The starting design was a 126-residue nanobody set against a helical surface of a bacterial RsbT co-antagonist protein RsbRD N-terminal domain-containing protein. All structures and outcomes were computed, with each statement about binding resting on a predicted interface score rather than a measurement.

Target sequence: MDSELKRAHPGHEASVLTRLVNLIEGDAGDLTKSWLAQVRHDASLPNYQRLDNSELYNRAYRVYSHLGKWISRETTKEEIARDYIALGAQRRKEGFALSEVIQALFLIRRTLWRKIMDEGLLDTTYDLYQAIELNDRVTLFFDRAVFFTAVGYERGA

Starting nanobody: DVQLVESGGGLVQAGGSLRVSCAASGRTFRISDMGWFRQAPGKEREFVAAIDLSTGSTYYADSVKGRFTISRDSAKNTVYLQMNSLKPEDTAVYYCAASDSAVDLPLSEAENYNYWGQGTQVTVSS

Predicted starting complex, target first:
Amino acid sequence: MDSELKRAHPGHEASVLTRLVNLIEGDAGDLTKSWLAQVRHDASLPNYQRLDNSELYNRAYRVYSHLGKWISRETTKEEIARDYIALGAQRRKEGFALSEVIQALFLIRRTLWRKIMDEGLLDTTYDLYQAIELNDRVTLFFDRAVFFTAVGYERGA
Amino acid sequence: DVQLVESGGGLVQAGGSLRVSCAASGRTFRISDMGWFRQAPGKEREFVAAIDLSTGSTYYADSVKGRFTISRDSAKNTVYLQMNSLKPEDTAVYYCAASDSAVDLPLSEAENYNYWGQGTQVTVSS
């Protein structure tokens, strides 16, 4: 992935935004484990609870481990649409309710933000603006992911 | 764009071993998964093996489990397929494939791969 968030210049420190993205991607495994625990205890996810953790792992891990790609200005709406429409069609074929898939995506986002808030990197007003910019990009990605997953359900045979 | 080049095919006796390689070049940072498919004359292309490049998880067709091993060298963007205990029915053109999709889709389905190599012939004589 080649993104503005990964273009650290010689002699410049990485921005808080870049460090937060790298933190999430580096902790993708631990975040996924936290997500799996939440899935196990969420009564709205009965069909997810029938699957082993190994079968669910990539559903969150790929979001966390590719966060920089998903929020990069180089990633087009059309790329997100292609991927999440295909995902929606596949999850419908697998027998998951759309509401379960959407709730699973919301838990991925919630776990991501918990990690950001827990890290203590937000010490200055500038840091807060960087975190707000990250939140805006992440929100846009998840809005699109949810929308295109639903499109995939509507088009899925 | 991504280019995939297979190498290492050839003729081998039944029961023998062969290792094929797939080198990816170009915009390889976008690749999330790589896999191997094969096609024998007059047959449909079939899934052989795949690896998720982010987790290292591997997947195999039932016909090759225990005999074939997929692995990677991420520093060089190269994926290997070690084929042991080869049988005449393993004879095929072996194609490398790659996907730039970051969602969790079945890696055994050819339609989930965006990039394809030219193939390398593997022939297993009886």

Numbering runs sequentially along each chain, and residues are the nanobody's unless assigned to the target. CDR3, from Asp100 to Pro106, supplied most of the interface, including salt bridges to target Arg59, Arg82 and Arg91. Asp33 in CDR1 and Asp52 in CDR2 both paired with target Arg62. Each variant was compared with the parent sequence, the best design up to that point.

Tyrosine in place of Phe29 left predicted binding essentially unchanged. Neither ring made steady contact with the target from this CDR1 position, and the added hydroxyl was not kept.

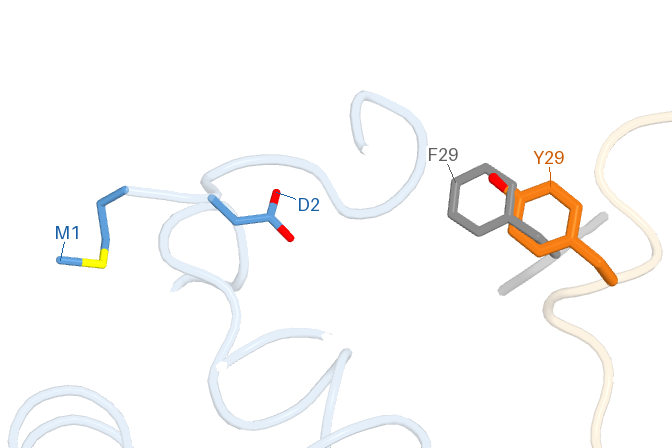
Tyrosine in place of Phe29 near target Met1 and Asp2, with the old side chain gray, the new one orange and target residues blue. Throughout, dashed lines are the polar contacts of just the one model drawn; the description keeps to bonds found in a majority of the models.

Phenylalanine in place of Ile31 was predicted to strengthen binding and entered the parent sequence. Neither side chain touched the target consistently, so the contacts did not explain the gain.

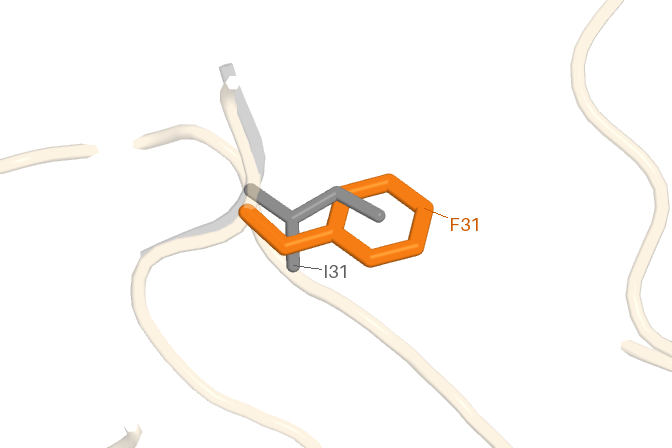
Phenylalanine in place of Ile31, with no target residue close enough to draw.

Arginine in place of Ser101, together with asparagine in place of Val103, gave a poorer predicted binder. Arg101 turned a hydrogen bond with target Asp83 into a salt bridge but brought positive charge close to target Arg82. Asn103 hydrogen-bonded to the backbone of target Asp83 while losing valine's packing against target Trp70 and Leu87. Either repulsion or lost nonpolar contact could have been responsible.

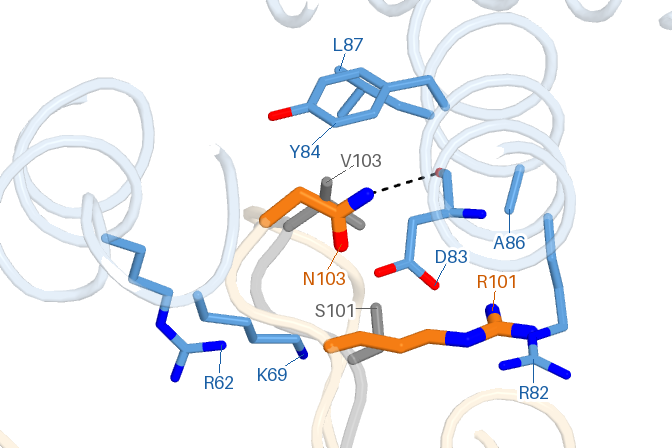
Arginine in place of Ser101 and asparagine in place of Val103, with target Arg62, Arg82, Asp83, Tyr84 and Leu87.

With histidine in place of Asp104, the nanobody was predicted to bind far more weakly, and no reliable pose emerged. The aspartate had formed salt bridges with target Arg59 and Arg91, which a largely neutral imidazole would be unlikely to replace.

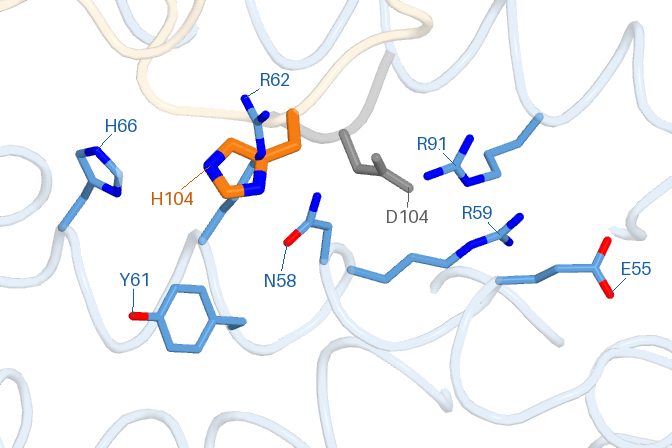
Histidine in place of Asp104, laid onto the earlier pose, near target Asn58, Arg59 and Arg91.

Tryptophan in place of Leu53 was computed to be roughly neutral and was not retained. The indole reached target Arg62 and His66 from a CDR2 position that had lacked steady contact, but the added packing brought no evident benefit.

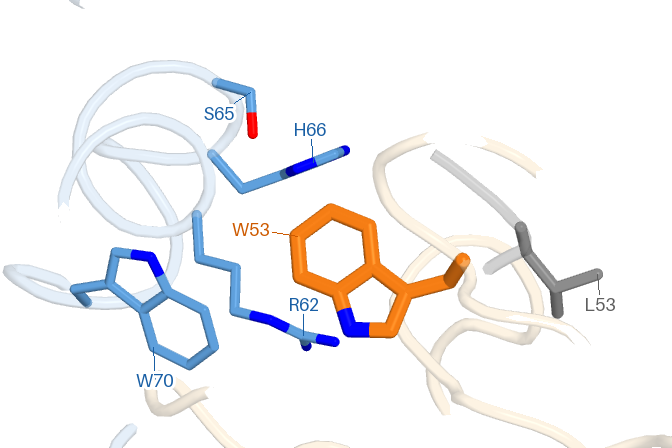
Tryptophan in place of Leu53, with target Arg62, Ser65, His66 and Trp70.

Phenylalanine in place of Asp33 made little difference to the score, and aspartate stayed. The salt bridge to target Arg62 gave way to a glancing contact, suggesting that this ion pair was dispensable, at least with Asp52 present.

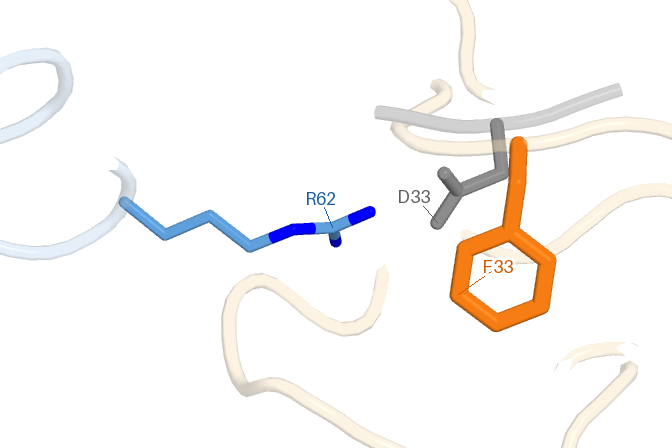
Phenylalanine in place of Asp33, beside target Arg62.

The variant with tyrosine in place of Asp52 was predicted to bind more tightly and became the parent sequence. It gave up a salt bridge to target Arg62 and a hydrogen bond to target Asn58, against which the ring now rested. Ser54 and Thr55 gained packing on target Tyr61 and Tyr57, respectively, and Arg30 gained a backbone hydrogen bond with target Lys69. A closer fit of CDR2 may have outweighed the lost charge pair.

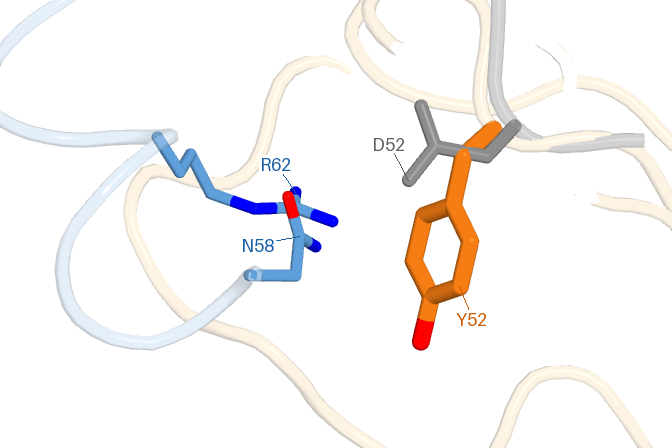
Tyrosine in place of Asp52, with target Asn58 and Arg62.

Arginine in place of Asp33, combined with leucine in place of Val103, was computed to be strongly unfavorable. The complex could not be modelled with confidence. Arg33 might have been repelled by target Arg62, aspartate's former partner, and leucine might have been too long for valine's site against target Asp83, Tyr84 and Leu87. The two effects could not be separated.

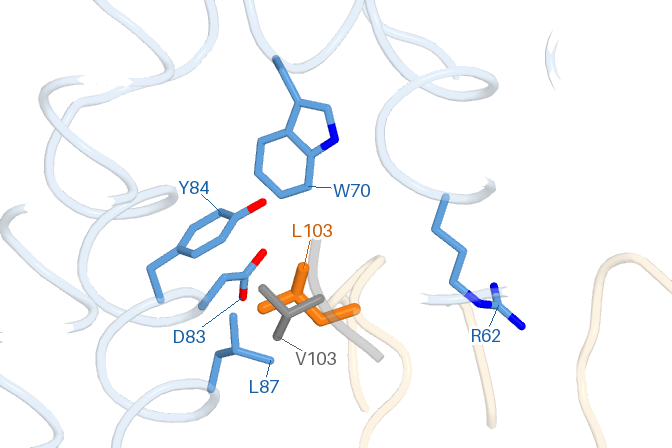
Leucine in place of Val103, with target Arg62, Trp70, Asp83, Tyr84 and Leu87.

Tryptophan in place of Leu53, now beside Tyr52, was inferior by the score. Where leucine had stayed clear, the indole lay against target His66, and the backbone hydrogen bond between Arg30 and target Lys69 disappeared. The bulkier residue may have disturbed how the neighboring loops sat.

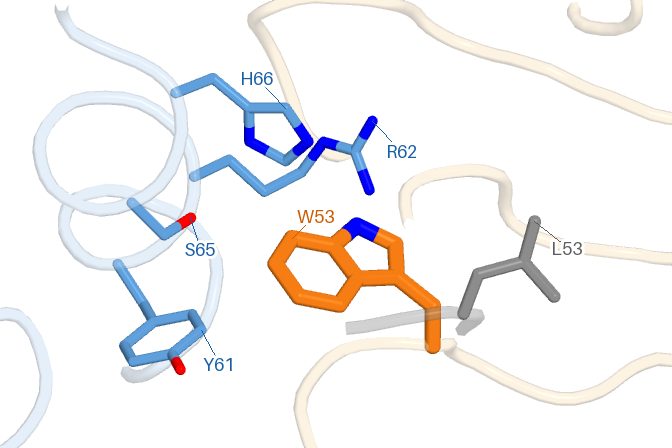
Tryptophan in place of Leu53, with target Tyr61, Arg62, Ser65 and His66.

Proline in place of Ser54 and arginine in place of Thr55 together produced a better predicted binder, and both were carried forward. Pro54 only grazed target His66, losing serine's contact with target Tyr61, while Arg55 packed against target Tyr57 and Tyr61 as threonine had. Tyr52 gained packing on target Tyr61 and Arg62 and a hydrogen bond to target Ser65, although Arg30 left target Lys69 and Ser101 lost a backbone hydrogen bond with target Arg62. The pair may have reshaped CDR2 to seat Tyr52 better, but neither substitution was tested alone.

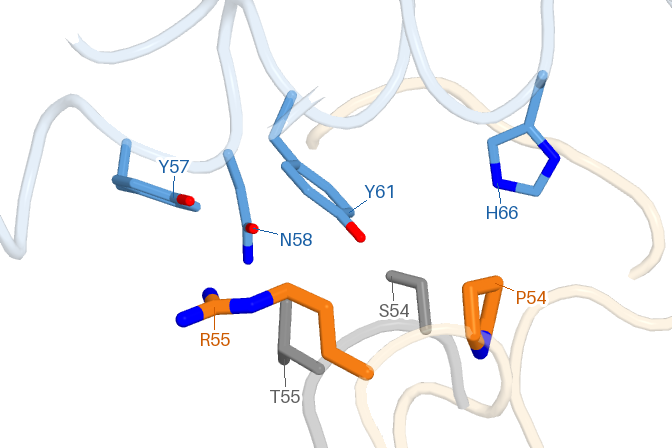
Proline in place of Ser54 and arginine in place of Thr55, with target Tyr57, Asn58, Tyr61 and His66.

Histidine in place of Val103 was predicted to weaken binding sharply and left no dependable pose. Valine had nestled among target Trp70, Asp83, Tyr84 and Leu87, with a backbone hydrogen bond to target Arg62. A larger, polar ring probably suited this mostly nonpolar site poorly.

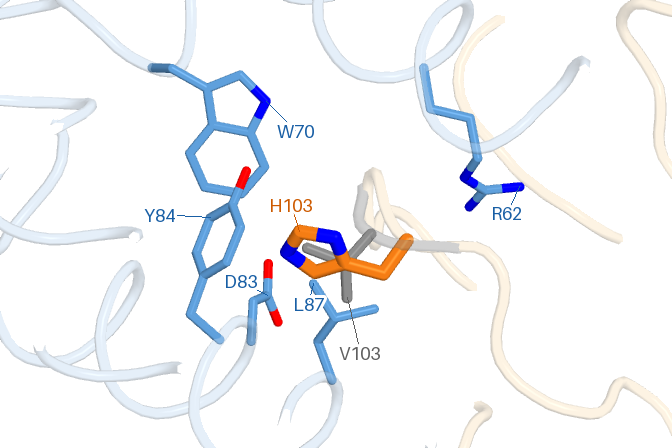
Histidine in place of Val103, with target Arg62, Trp70, Asp83, Tyr84 and Leu87.

In the parent sequence carrying Pro54 and Arg55, tryptophan in place of Leu53 gave a much poorer predicted binder. Unlike leucine, it pressed against target Tyr61, Ser65 and His66, the same residues with which Tyr52 lost contact as the pose shifted. New contacts, including a salt bridge from Asp100 to target Lys69, did not compensate. The two aromatics appeared to compete for one patch, which would explain why tryptophan had been tolerated before Tyr52 was present.

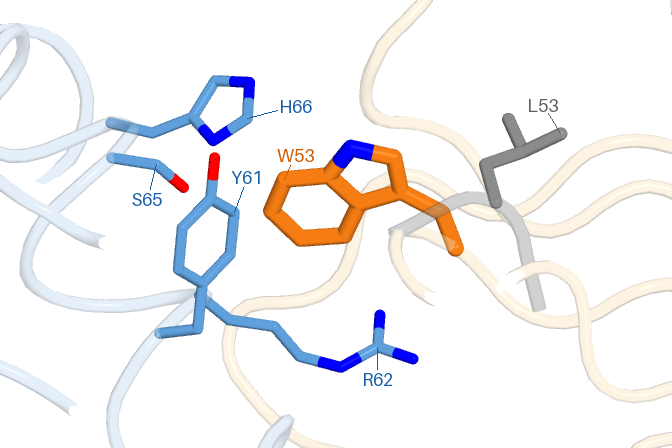
Tryptophan in place of Leu53, with the old binder laid onto the new pose, near target Tyr61, Arg62, Ser65 and His66.

Serine in place of Tyr52 was far inferior by the score. Tyrosine had packed against target Tyr61 and Arg62 and hydrogen-bonded to target Ser65 and His66, whereas serine merely brushed target Asn58 and Arg62. The nanobody moved, separating Arg55 from target Tyr61, Tyr59 from target Asn58, and Val103 from target Trp70. A hydroxyl without the ring's bulk and reach apparently could not hold CDR2 in position.

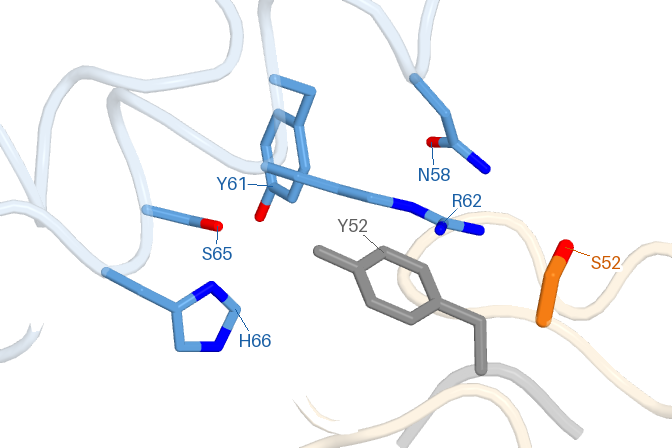
Serine in place of Tyr52, with target Asn58, Tyr61, Arg62, Ser65 and His66.

Asparagine in place of Ser32 was computed to be unfavorable. Both CDR1 residues made only marginal contact with target Arg62 and His66, and Ala102 even gained a backbone hydrogen bond with target Asp83, so the contacts left the decline unexplained.

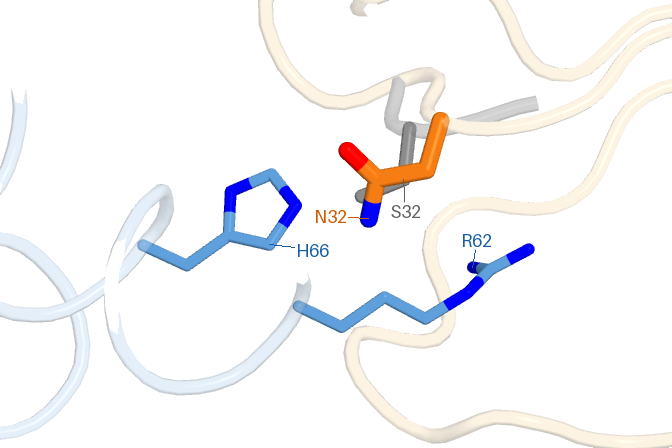
Asparagine in place of Ser32, with target Arg62 and His66.

With glutamate in place of Asp104, the design was predicted to bind more weakly. The salt bridges to target Arg59 and Arg91 survived, and packing extended to target Arg62. No lost contact accounted for the result, though the longer, more flexible side chain may have fitted less well.

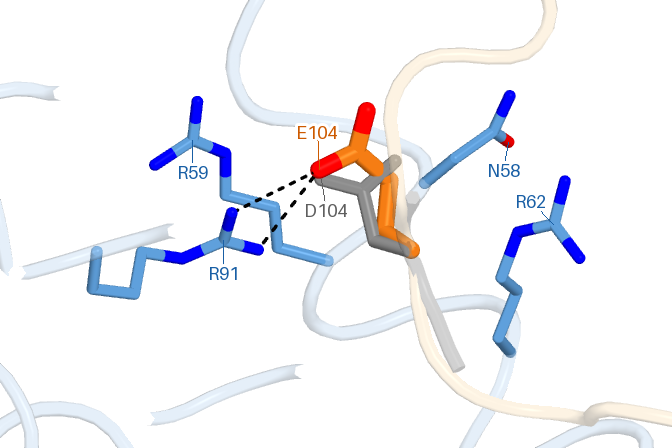
Glutamate in place of Asp104, with target Asn58, Arg59, Arg62 and Arg91.

Tyrosine in place of Asp100 was predicted to weaken binding greatly. The salt bridge to target Arg82 and the backbone hydrogen bond with target Lys69 were lost, and the ring only skimmed target Lys69 and Trp70. This basic patch seemed to call for a carboxylate.

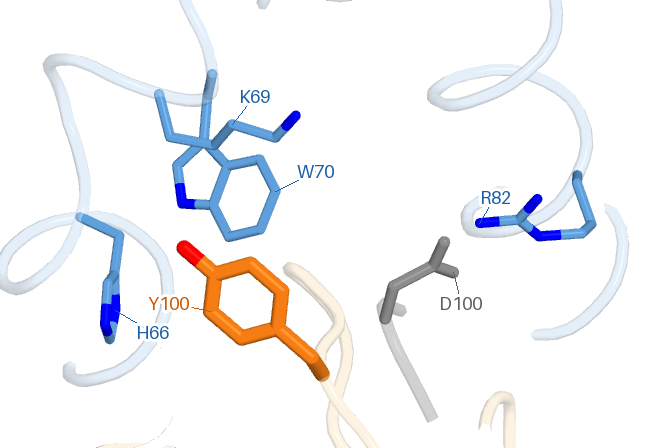
Tyrosine in place of Asp100, with target His66, Lys69, Trp70 and Arg82.

Serine in place of Tyr52, paired with tryptophan in place of Leu53, was computed to be highly unfavorable. Ser52 lost tyrosine's contacts, while Trp53 packed against target Tyr61 and His66 and formed a backbone hydrogen bond with target Asn58. The pose shifted, and Arg55, Tyr59 and Asp100 each lost contact with a target residue. An aromatic at position 53 thus did not appear to stand in for Tyr52.

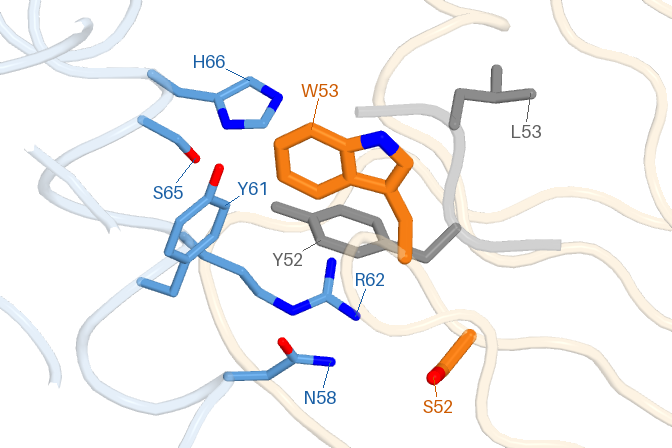
Serine in place of Tyr52 and tryptophan in place of Leu53, with target Asn58, Tyr61, Arg62, Ser65 and His66.

The best design carried Phe31, Tyr52, Pro54 and Arg55, with CDR3 unchanged. It was predicted to bind far more tightly than the starting nanobody, and its interface was modelled with moderate confidence.

Final nanobody: DVQLVESGGGLVQAGGSLRVSCAASGRTFRFSDMGWFRQAPGKEREFVAAIYLPRGSTYYADSVKGRFTISRDSAKNTVYLQMNSLKPEDTAVYYCAASDSAVDLPLSEAENYNYWGQGTQVTVSS

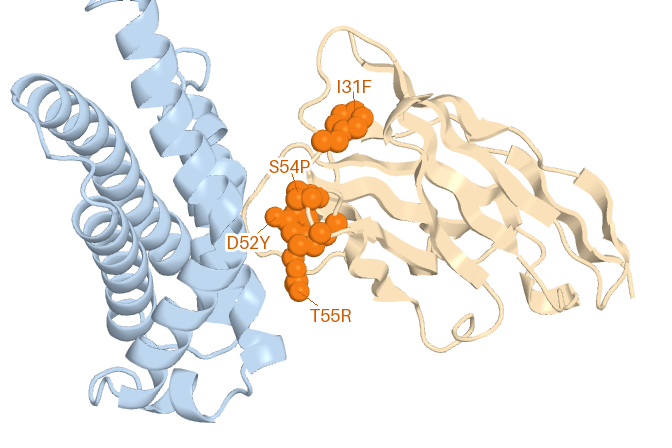
The final complex, with the target pale blue, the binder pale orange and side chains differing from the start as orange spheres.

The predictions favored a CDR3 with aspartate at position 100 facing target Arg82, aspartate rather than glutamate at 104 facing target Arg59 and Arg91, and a compact nonpolar valine at 103 against target Trp70, Tyr84 and Leu87. In CDR2 they favored tyrosine at 52, with its ring on target Tyr61 and Arg62 and hydrogen bonds to target Ser65 and His66, accompanied by the Pro54 and Arg55 pair. Phe31 and Ser32 were preferred for reasons the contacts did not reveal. The computed results argued against removing either CDR3 carboxylate, shrinking Tyr52, crowding it with tryptophan at 53, or placing a larger polar residue at 103. Positive charge near target Arg62 or Arg82 also looked best avoided, although that evidence came only from paired substitutions.